Mutating a helical minibinder against a Thermanaerovibrio glycoprotease

The starting design is a 64-residue minibinder that lays two helices across a largely helical face of its target, the peptidase M22 glycoprotease from Thermanaerovibrio.

Starting design: MTEEERRRRIEEIMDERLDEFAAALDAVEDGADEFSEAEYERIADDILAYYIRVLAERFRALRR

Target: MTRLLLLDTSCGLTSAGVVDAGGILGEVRLDLGRRQSSLLPNVVEDLLRLLDVSLQSLEGIGVVVGPGVYTGLRVGVCYAAGLAEALGVEVYPVSTLDAMAFEPPLWDGPTCAFVRAKRGFLYAAIYDDPSSGPCWGPYMVEAGDLMGRLAGSGVRLVRGPRCEELRLEGTPFRFEELRSPSIRGMIRSVEAGLSSLESPVDVRVMYLREPDFGPPSCHG

This is the structural model for those sequences.
């Protein structure tokens, strides 16, 4: 693996990590609140300094592009794209849910990963094998509708923030709390080929709109 | 320009422009009552694309 800086600002936290063929050289995960945009450059500078890694040694930048908290996503994408341009390198745009589906430890069986959207809604996807990408989604869906779908689906692991709040009685789900994608999950998503290098000026935030209950056909 | 000076210039540009970007988003959010949610997000993405392009122009000039 080439030397990468990996960034996630998708879910209210700020994560940064430096990785290469030897694995994760170092990482931080911080709750910066309203100071995320003003402190993100400092976080990266300090991480690189502590690791004795020069900016010029970076061979690419990965950034989570969504779905998630769009204000944070825009900050992270702006920073990642600008820095990649400054260094003359390209960007791995990483899906939030792909990276969460790859969260260790490995689960033997289908997985649902989600993050929270507006009140009562989730951004969710289902994976039979994370290395193949989602078999369902990603979609914005009501939490109850998601859990009803999962009850009939063979999914046994549900991952996301405050996931125990979604529990339905009599269903065999294992719940695993996961607030945001990890650097390890991002690495695995990139290694699986779910993210391809892009020019910095082409990187976009991934927006999910319209739940599965989208507008009726125009015949109504 | 030494490698350390170049690093410092990159860091200064990134810090300043990300702050400007965040301020631009805050200004749009302060006026958001005039926009649907989809319109606000489209405007915010246009601002994002603009700032990525500004950064690209600045750093191409610096590399030369």
């Amino acid at each position: 693996m080439t030397r990468l800086l990996l960034l996630d600002t998708s879910c209210g936290l700020t994560s940064a990590g430096v990785v290469d063929a030897g694995g994760i050289l170092g990482e931080v995960r911080l709750d910066l609140g309203r100071r995320q945009s003003s402190l993100l450059p400092n976080v990266v500078e300090d991480l690189l300094r502590l690791l004795d890694v020069s900016l010029q040694s970076l061979e690419g930048i990965g950034v989570v592009v969504g779905p998630g908290v769009y204000t944070g996503l825009r900050v992270g994408v702006c920073y990642a794209a600008g820095l990649a341009e400054a260094l003359g390198v390209e960007v791995y745009p990483v899906s939030t849910l792909d990276a969460m589906a790859f969260e260790p430890p490995l689960w033997d069986g289908p997985t649902c990963a989600f993050v929270r959207a507006k009140r009562g809604f989730l951004y969710a996807a289902i994976y039979d094998d994370p290395s193949s990408g989602p078999c369902w989604g990603p979609y914005m869906v009501e939490a109850g509708d998601l859990m009803g779908r999962l009850a009939g689906s063979g999914v046994r692991l549900v991952r996301g923030p405050r996931c125990e709040e979604l529990r339905l009685e009599g269903t065999p789900f294992r719940f695993e709390e996961l607030r945001s994608p990890s650097i390890r999950g991002m690495i695995r998503s990139v290694e699986a080929g779910l993210s391809s290098l892009e020019s910095p000026v082409d990187v976009r935030v991934m927006y999910l709109r319209e739940p599965d209950f989208g507008p009726p056909s125009c015949h109504g | 320009m030494t490698e350390e000076e170049r690093r410092r210039r990159i860091e200064e540009i990134m810090d300043e422009r990300l702050d400007e970007f965040a301020a631009a988003l805050d200004a749009v959010e302060d006026g958001a009552d005039e926009f649907s949610e989809a319109e606000y997000e489209r405007i915010a993405d246009d601002i994002l694309a603009y700032y990525i392009r500004v950064l690209a122009e600045r750093f191409r000039a610096l590399r030369r």

Binder Met14, Leu18 and Phe21 on the first helix, and Leu48, Ile52, Leu55 and Phe59 on the second, line the target helix that carries Arg74, Cys78, Gly82 and Ala86. Charged and polar contacts surround this mostly nonpolar center. Every structure here, and every gain or loss in binding, comes from computation and has not been checked by experiment.

Each candidate is made from the parent, meaning the best design so far, and is compared with it.

What do p.Tyr40His and p.Ala56Phe do on the second helix? The predicted effect is strongly negative, so neither is kept. In the parent, binder Tyr40 grazes target Arg74 and binder Ala56 rests against target Glu85. The candidate cannot be placed reliably on the target. A phenyl ring may be too large for the space a methyl group occupies, but either mutation could be responsible.

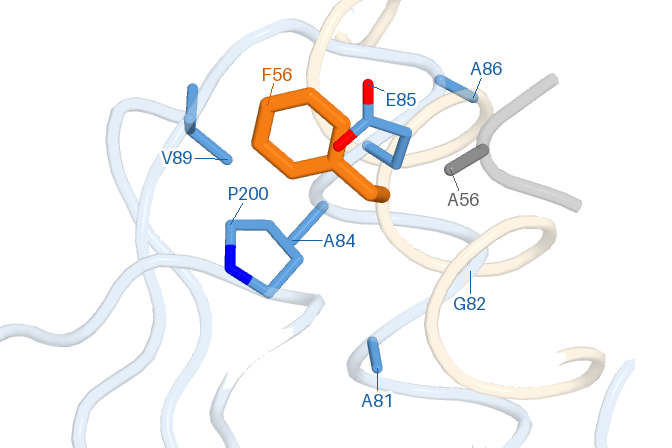
The p.Ala56Phe mutation is overlaid on the parent's pose, with the old side chain gray, the new one orange, and target residues including Ala81, Glu85 and Pro200 blue. These views use one predicted model apiece and draw its polar contacts as dashes; the text follows the consensus of the predictions, so the two can differ.

How does a candidate with p.Glu11Asp, p.Phe21Leu and p.Leu55Met fare? It underperforms in silico and is dropped. Binder Asp11 loses packing against target Glu45 while staying near its negative charge. Binder Leu21 keeps target Cys78 but no longer reaches Arg74, and binder Met55 moves from target Gly82 to Cys78. Thinner packing is a plausible cause, though it cannot be traced to one mutation.

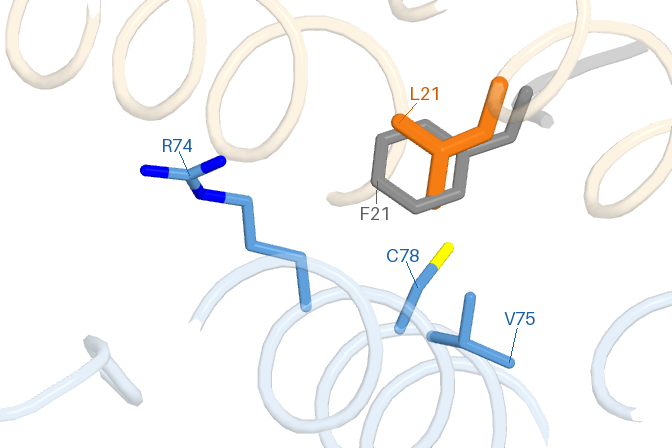
The p.Phe21Leu mutation is shown with target Arg74, Val75 and Cys78.

What follows from p.Leu18Phe on the first helix and p.Phe59Ile on the second? The candidate is predicted to bind more weakly, and the parent stays. Binder Leu18 sits among target Ser37, Leu40, Pro41, Val75, Cys78 and Tyr79, and phenylalanine keeps all but Leu40. Binder Ile59 still meets target Ala86. Binder Glu3 and Glu11 also lose contacts, which may mean that the first helix seats differently.

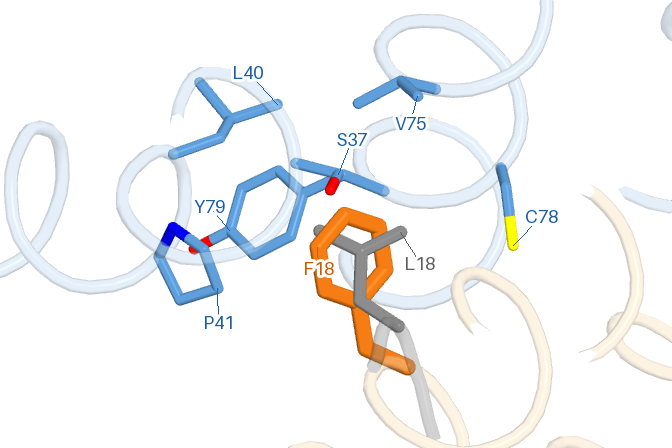
Target Ser37, Leu40, Pro41, Val75, Cys78 and Tyr79 surround p.Leu18Phe.

What does the charge reversal p.Arg7Glu do near the start of the first helix? The modelled interaction gets much stronger, and this candidate becomes the parent. Binder Arg7 holds a positive charge close to target Arg49. Glu7 instead forms a hydrogen bond to the backbone of target Leu55 and lies against that residue and target Gln56. This lone mutation earns the credit, probably by both relieving repulsion and adding a polar anchor.

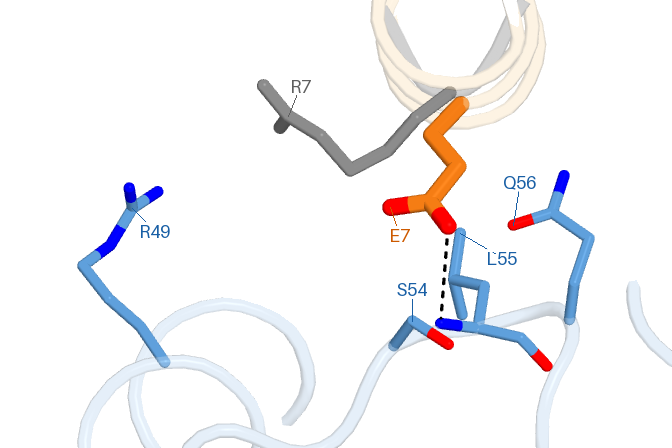
The p.Arg7Glu mutation appears beside target Arg49, Ser54, Leu55 and Gln56.

With Glu7 in place, what comes of p.Leu18Glu and p.Glu41Asp? The candidate comes out far behind in the prediction and is discarded. The parent's Leu18 nestles against target Pro41, Val75 and Tyr79, while its Glu41 touches target Tyr207 and pairs with Arg209. No dependable arrangement emerges for the candidate. Burying a carboxylate in a largely nonpolar pocket is the likelier problem, although the shorter acid at 41 could contribute.

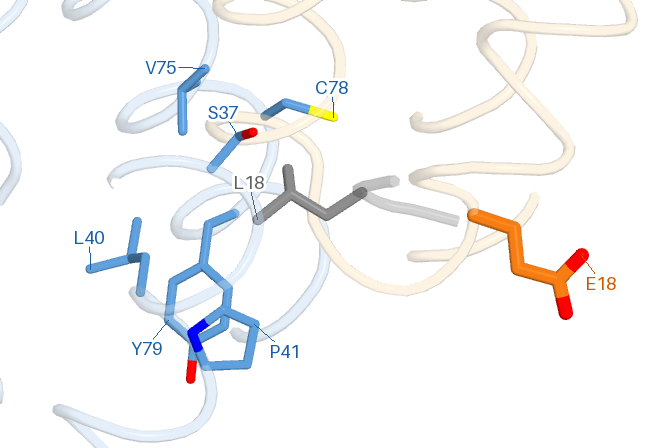
Overlaid on the parent's pose, p.Leu18Glu is drawn with target Pro41, Val75, Cys78 and Tyr79.

How do p.Glu3Asp, p.Met14Ile and p.Ala44Asp act together? Much weaker binding is predicted, so the parent remains. Its Glu3 contacts target Gln56, its Met14 target Tyr79 and Gly82, and its Ala44 target Arg74. The candidate's position is too uncertain to give new contacts. Aspartate beside arginine might seem attractive, but it may not fit where alanine does, and isoleucine's branch near the backbone could also disturb packing.

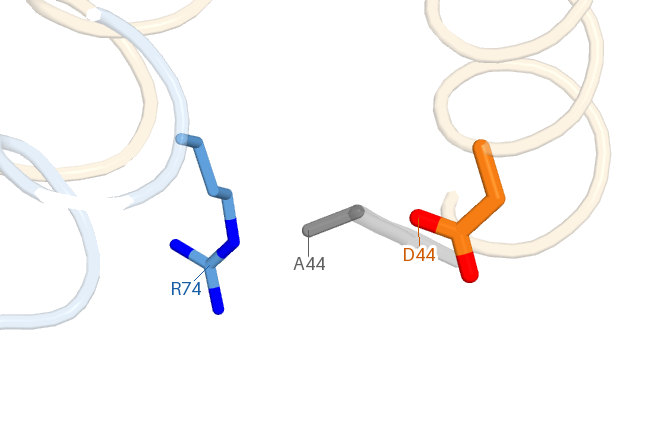
The p.Ala44Asp mutation is superimposed on the parent's pose next to target Arg74.

What happens with two new aromatic residues, p.Glu3Tyr and p.Ala38Trp? The predicted effect is negative, and both are left behind. Binder Tyr3 lies against target Gln56, as glutamate does. On the second helix, Ala38 skims target Arg209, whereas Trp38 finds no lasting partner. Binder Arg6 and Glu7 actually gain contacts, so the contacts do not explain the decline.

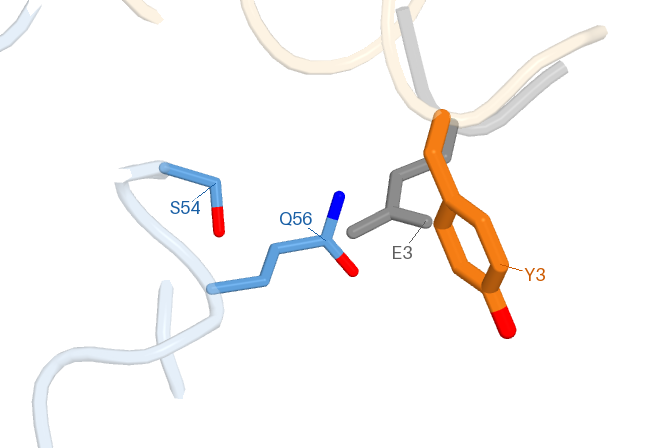
Target Ser54 and Gln56 are drawn beside p.Glu3Tyr.

How does the first helix respond to p.Leu18Ile and p.Phe21Met? Predicted binding is essentially unchanged, and the parent is retained. Binder Ile18 keeps most of leucine's neighbors but loses target Val75. Binder Met21 picks up Val75 and gives up target Arg74, which binder Leu48 now reaches. These nonpolar side chains seem able to share out the same surface in more than one way.

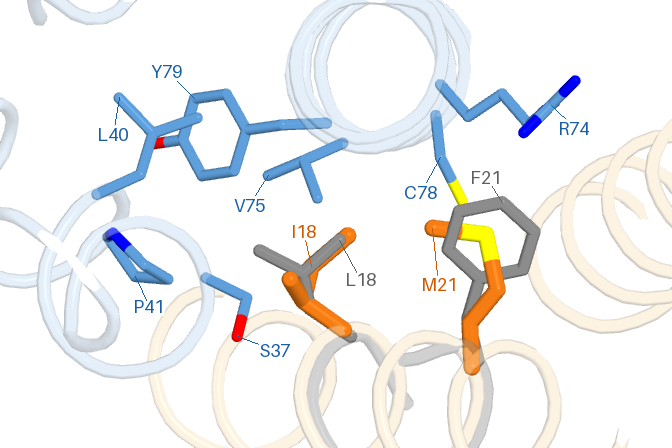
The p.Leu18Ile and p.Phe21Met mutations appear with target residues including Pro41, Arg74, Val75 and Cys78.

What is the result of p.Met14Gln, p.Leu48Trp and p.Leu55Trp? This candidate underperforms badly in silico and is not kept. All three positions are central in the parent, where Met14 meets target Tyr79 and Gly82, binder Leu48 meets target Val77 and Cys78, and binder Leu55 also meets Gly82. The modelled complex is unreliable. Two bulky indoles and a polar amide may be more than this close-fitting, nonpolar region accepts.

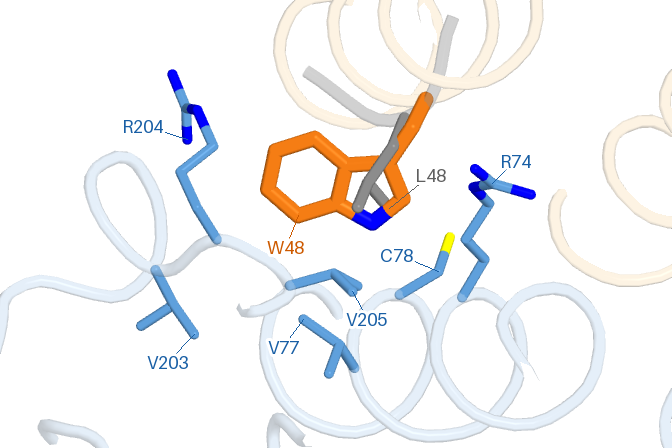
The p.Leu48Trp mutation is shown with target Arg74, Val77, Cys78 and Val203 to Val205.

What does p.Asp45Asn do on the second helix? The modelled interaction gets much weaker, so aspartate stays. Binder Asp45 lies against target Tyr207, while Asn45 only brushes target Arg204, Val205 and Tyr207. Binder Arg63 also loses its hydrogen bond to the backbone of target Glu85. Aspartate and asparagine are nearly the same size, which suggests that the negative charge matters in this arginine-bearing part of the target.

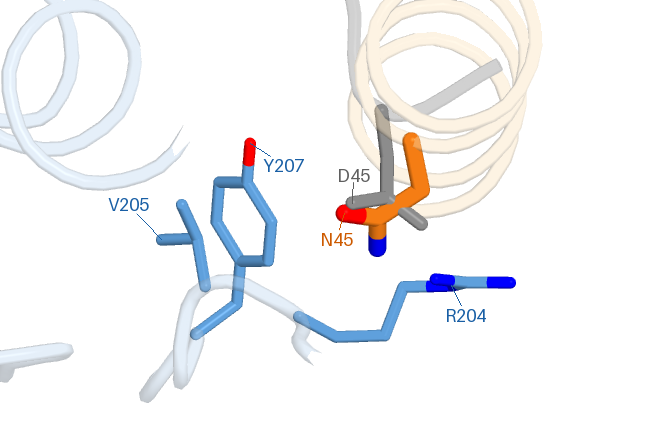
Target Arg204, Val205 and Tyr207 are shown around p.Asp45Asn.

Where do p.Ala22Tyr and p.Glu37Asp leave the design? It comes out behind in the prediction, and the parent stands. Binder Ala22 hardly reaches target Ser37, whereas Tyr22 hydrogen bonds to its backbone and contacts target Val75. However, binder Leu18 loses target Pro41 and Val75, and binder residue 37 loses a faint contact with target Lys118. The tyrosine may gain its contacts at its neighbor's expense.

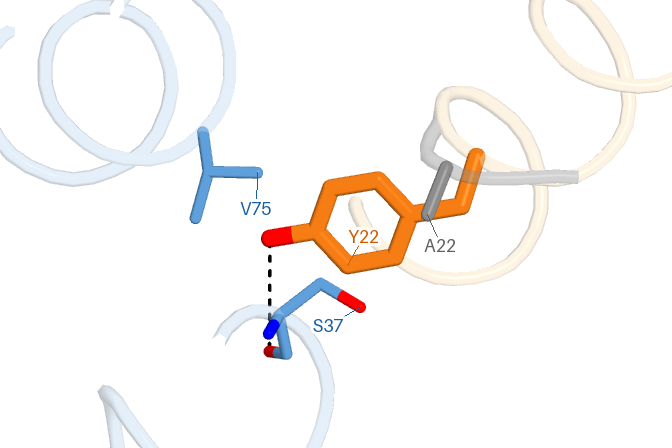
The p.Ala22Tyr mutation is drawn with target Ser37 and Val75.

What about the smaller side chains of p.Asp15Ser and p.Leu55Val? The candidate is predicted to bind far more weakly and is set aside. Binder Ser15 settles against target Pro41, which Asp15 only grazes, and binder Val55 still touches target Gly82. Binder Phe59, a turn further along, loses target Gly82 and Glu85. Valine is shorter and less suited to helices than leucine, so it may loosen this region, though its effect is not isolated.

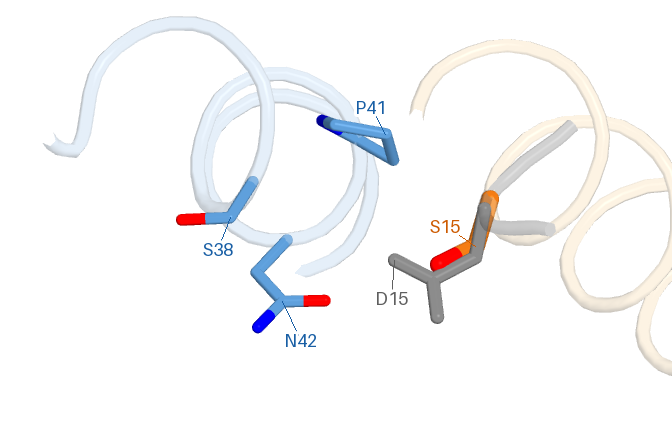
Target Ser38, Pro41 and Asn42 appear alongside p.Asp15Ser.

How do p.Glu11Tyr and p.Met14Leu fare on the first helix? The candidate outperforms the parent in silico and replaces it. Binder Tyr11 keeps contact with target Glu45 without the like-charge repulsion, and also reaches target Leu55. Binder Leu14 holds target Tyr79 and Gly82 and adds Leu83. Either may help, although the Leu83 contact also appears in candidates that do not improve.

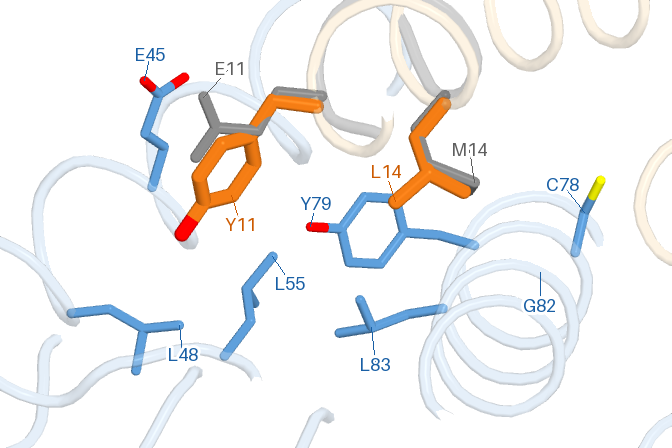
The p.Glu11Tyr and p.Met14Leu mutations are shown with target Glu45, Leu55, Tyr79, Gly82 and Leu83.

What do p.Glu7Arg and p.Tyr11Leu do to this parent? The predicted effect is large and negative, so Glu7 and Tyr11 stay. Binder Leu11 keeps tyrosine's partners, target Glu45 and Leu55. Binder Arg7 gains a salt bridge to target Glu45, but loses the backbone hydrogen bond and again lies near target Arg49. Given the earlier single mutation, position 7 is the likely cause: a new salt bridge need not repay what it costs.

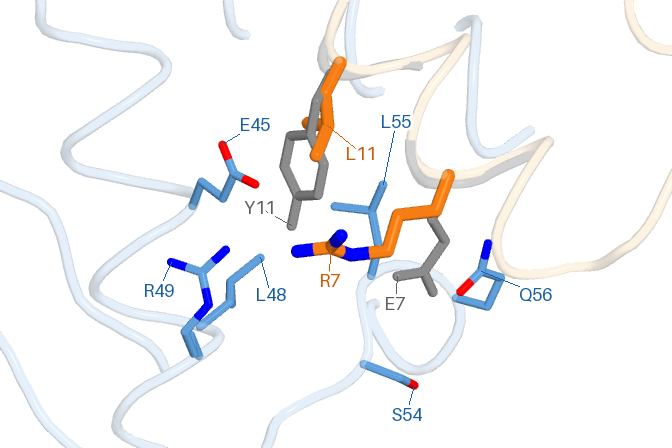
Target Glu45, Arg49, Leu55 and Gln56 are drawn around p.Glu7Arg and p.Tyr11Leu.

What comes of combining p.Ala22Gly, p.Glu41Gln and p.Leu55Phe? The candidate is predicted to bind more tightly, and all three carry forward. On the second helix, Gln41 trades contact with target Tyr207 for a hydrogen bond to target Arg74, which also gains a salt bridge with binder Asp45. Binder Phe55 covers target Cys78 as well as Gly82, whose lack of a side chain may leave room for a ring. Binder Gly22, like alanine, only skims target Ser37. The second-helix changes offer the readier explanation, but none is tested alone.

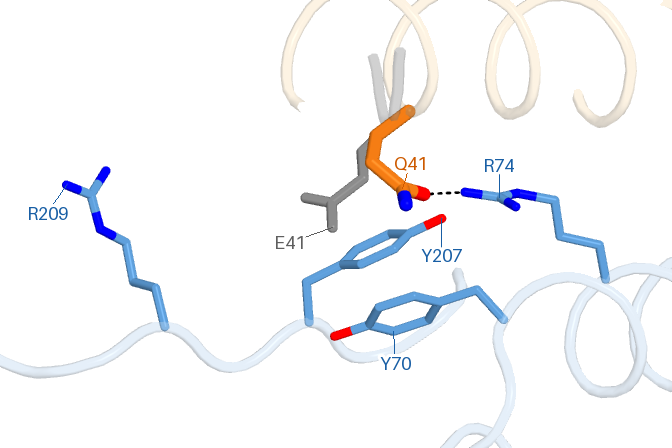
The p.Glu41Gln mutation appears with target Tyr70, Arg74, Tyr207 and Arg209.

What is the effect of p.Asp15Glu on the first helix? The candidate comes out about level in the prediction, and Asp15 is retained. Both acids make only glancing contact with target Pro41 and Asn42, and glutamate no longer brushes target Ser38. An extra methylene with the same charge appears to matter little at this edge.

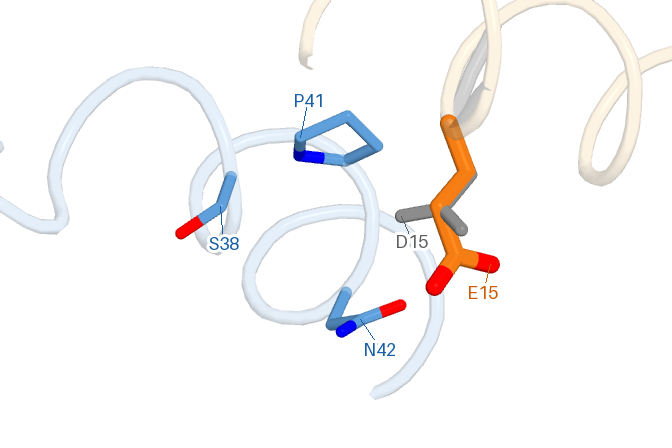
The p.Asp15Glu mutation is shown near target Ser38, Pro41 and Asn42.

How does a candidate with p.Ile10Leu, p.Asp19Glu and p.Phe55Tyr compare? Its modelled interaction is much weaker, and it is dropped. Binder Leu10 keeps target Leu55 and Ala86, binder Glu19 remains marginal near target Ser37, and binder Tyr55 keeps target Cys78 and Gly82. Binder Glu3 loses target Gln56, but such small changes hardly explain so large a fall. The cost of burying tyrosine's hydroxyl is one possibility.

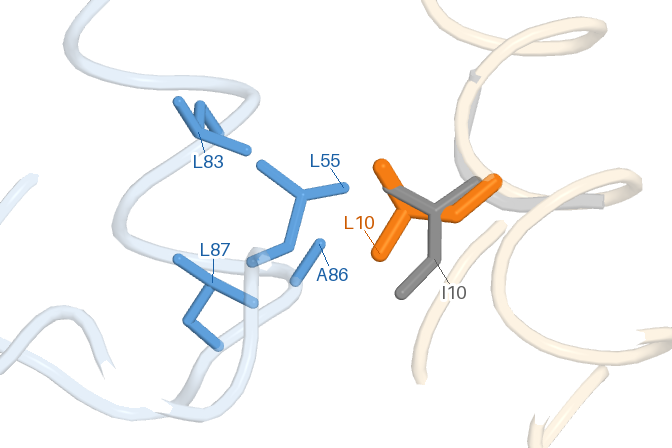
Target Leu55, Leu83, Ala86 and Leu87 are drawn around p.Ile10Leu.

The best design overall carries p.Arg7Glu, p.Glu11Tyr, p.Met14Leu, p.Ala22Gly, p.Glu41Gln and p.Leu55Phe. It is predicted to bind far more tightly than the starting design, and its interface is modelled with confidence.

Final design: MTEEERERRIYEILDERLDEFGAALDAVEDGADEFSEAEYQRIADDILAYYIRVFAERFRALRR

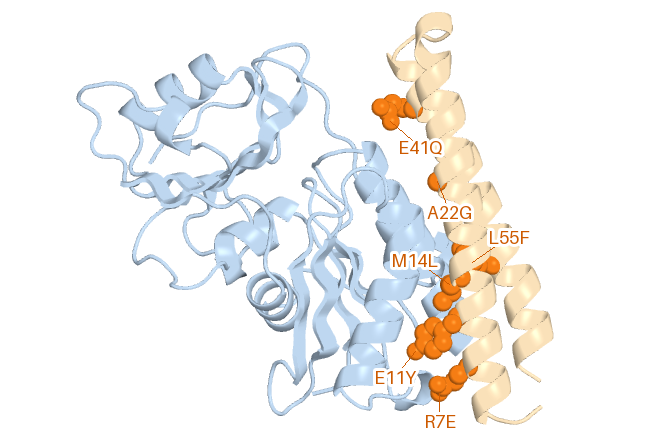
The whole final complex shows the target in pale blue and the binder in pale orange, with side chains that differ from the start as orange spheres.

For this target, the predictions favor a closely fitted nonpolar strip along the target helix from Arg74 to Ala86, supplied by binder Leu14, Leu18, Phe21, Leu48, Ile52, Phe55 and Phe59. Binder position 18 appears to suit a medium aliphatic side chain, with isoleucine tolerated alongside Met21. At binder position 55, phenylalanine belongs to the best combination, while candidates with methionine, valine, tryptophan or tyrosine fall behind, always with other mutations present.

Around that strip, the firmest evidence is for two binder acids, each tested alone: Glu7, near target Arg49 and the backbone of target Leu55, and Asp45, beside target Arg74 and Tyr207. Less directly, the predictions favor an uncharged binder Tyr11 against target Glu45 and a hydrogen-bonding binder Gln41 at target Arg74. They disfavor arginine at binder position 7 and asparagine at 45. The combined mutations also suggest avoiding polar or charged residues at binder positions 14 and 18, and extra bulk at 22, 44, 48 and 56.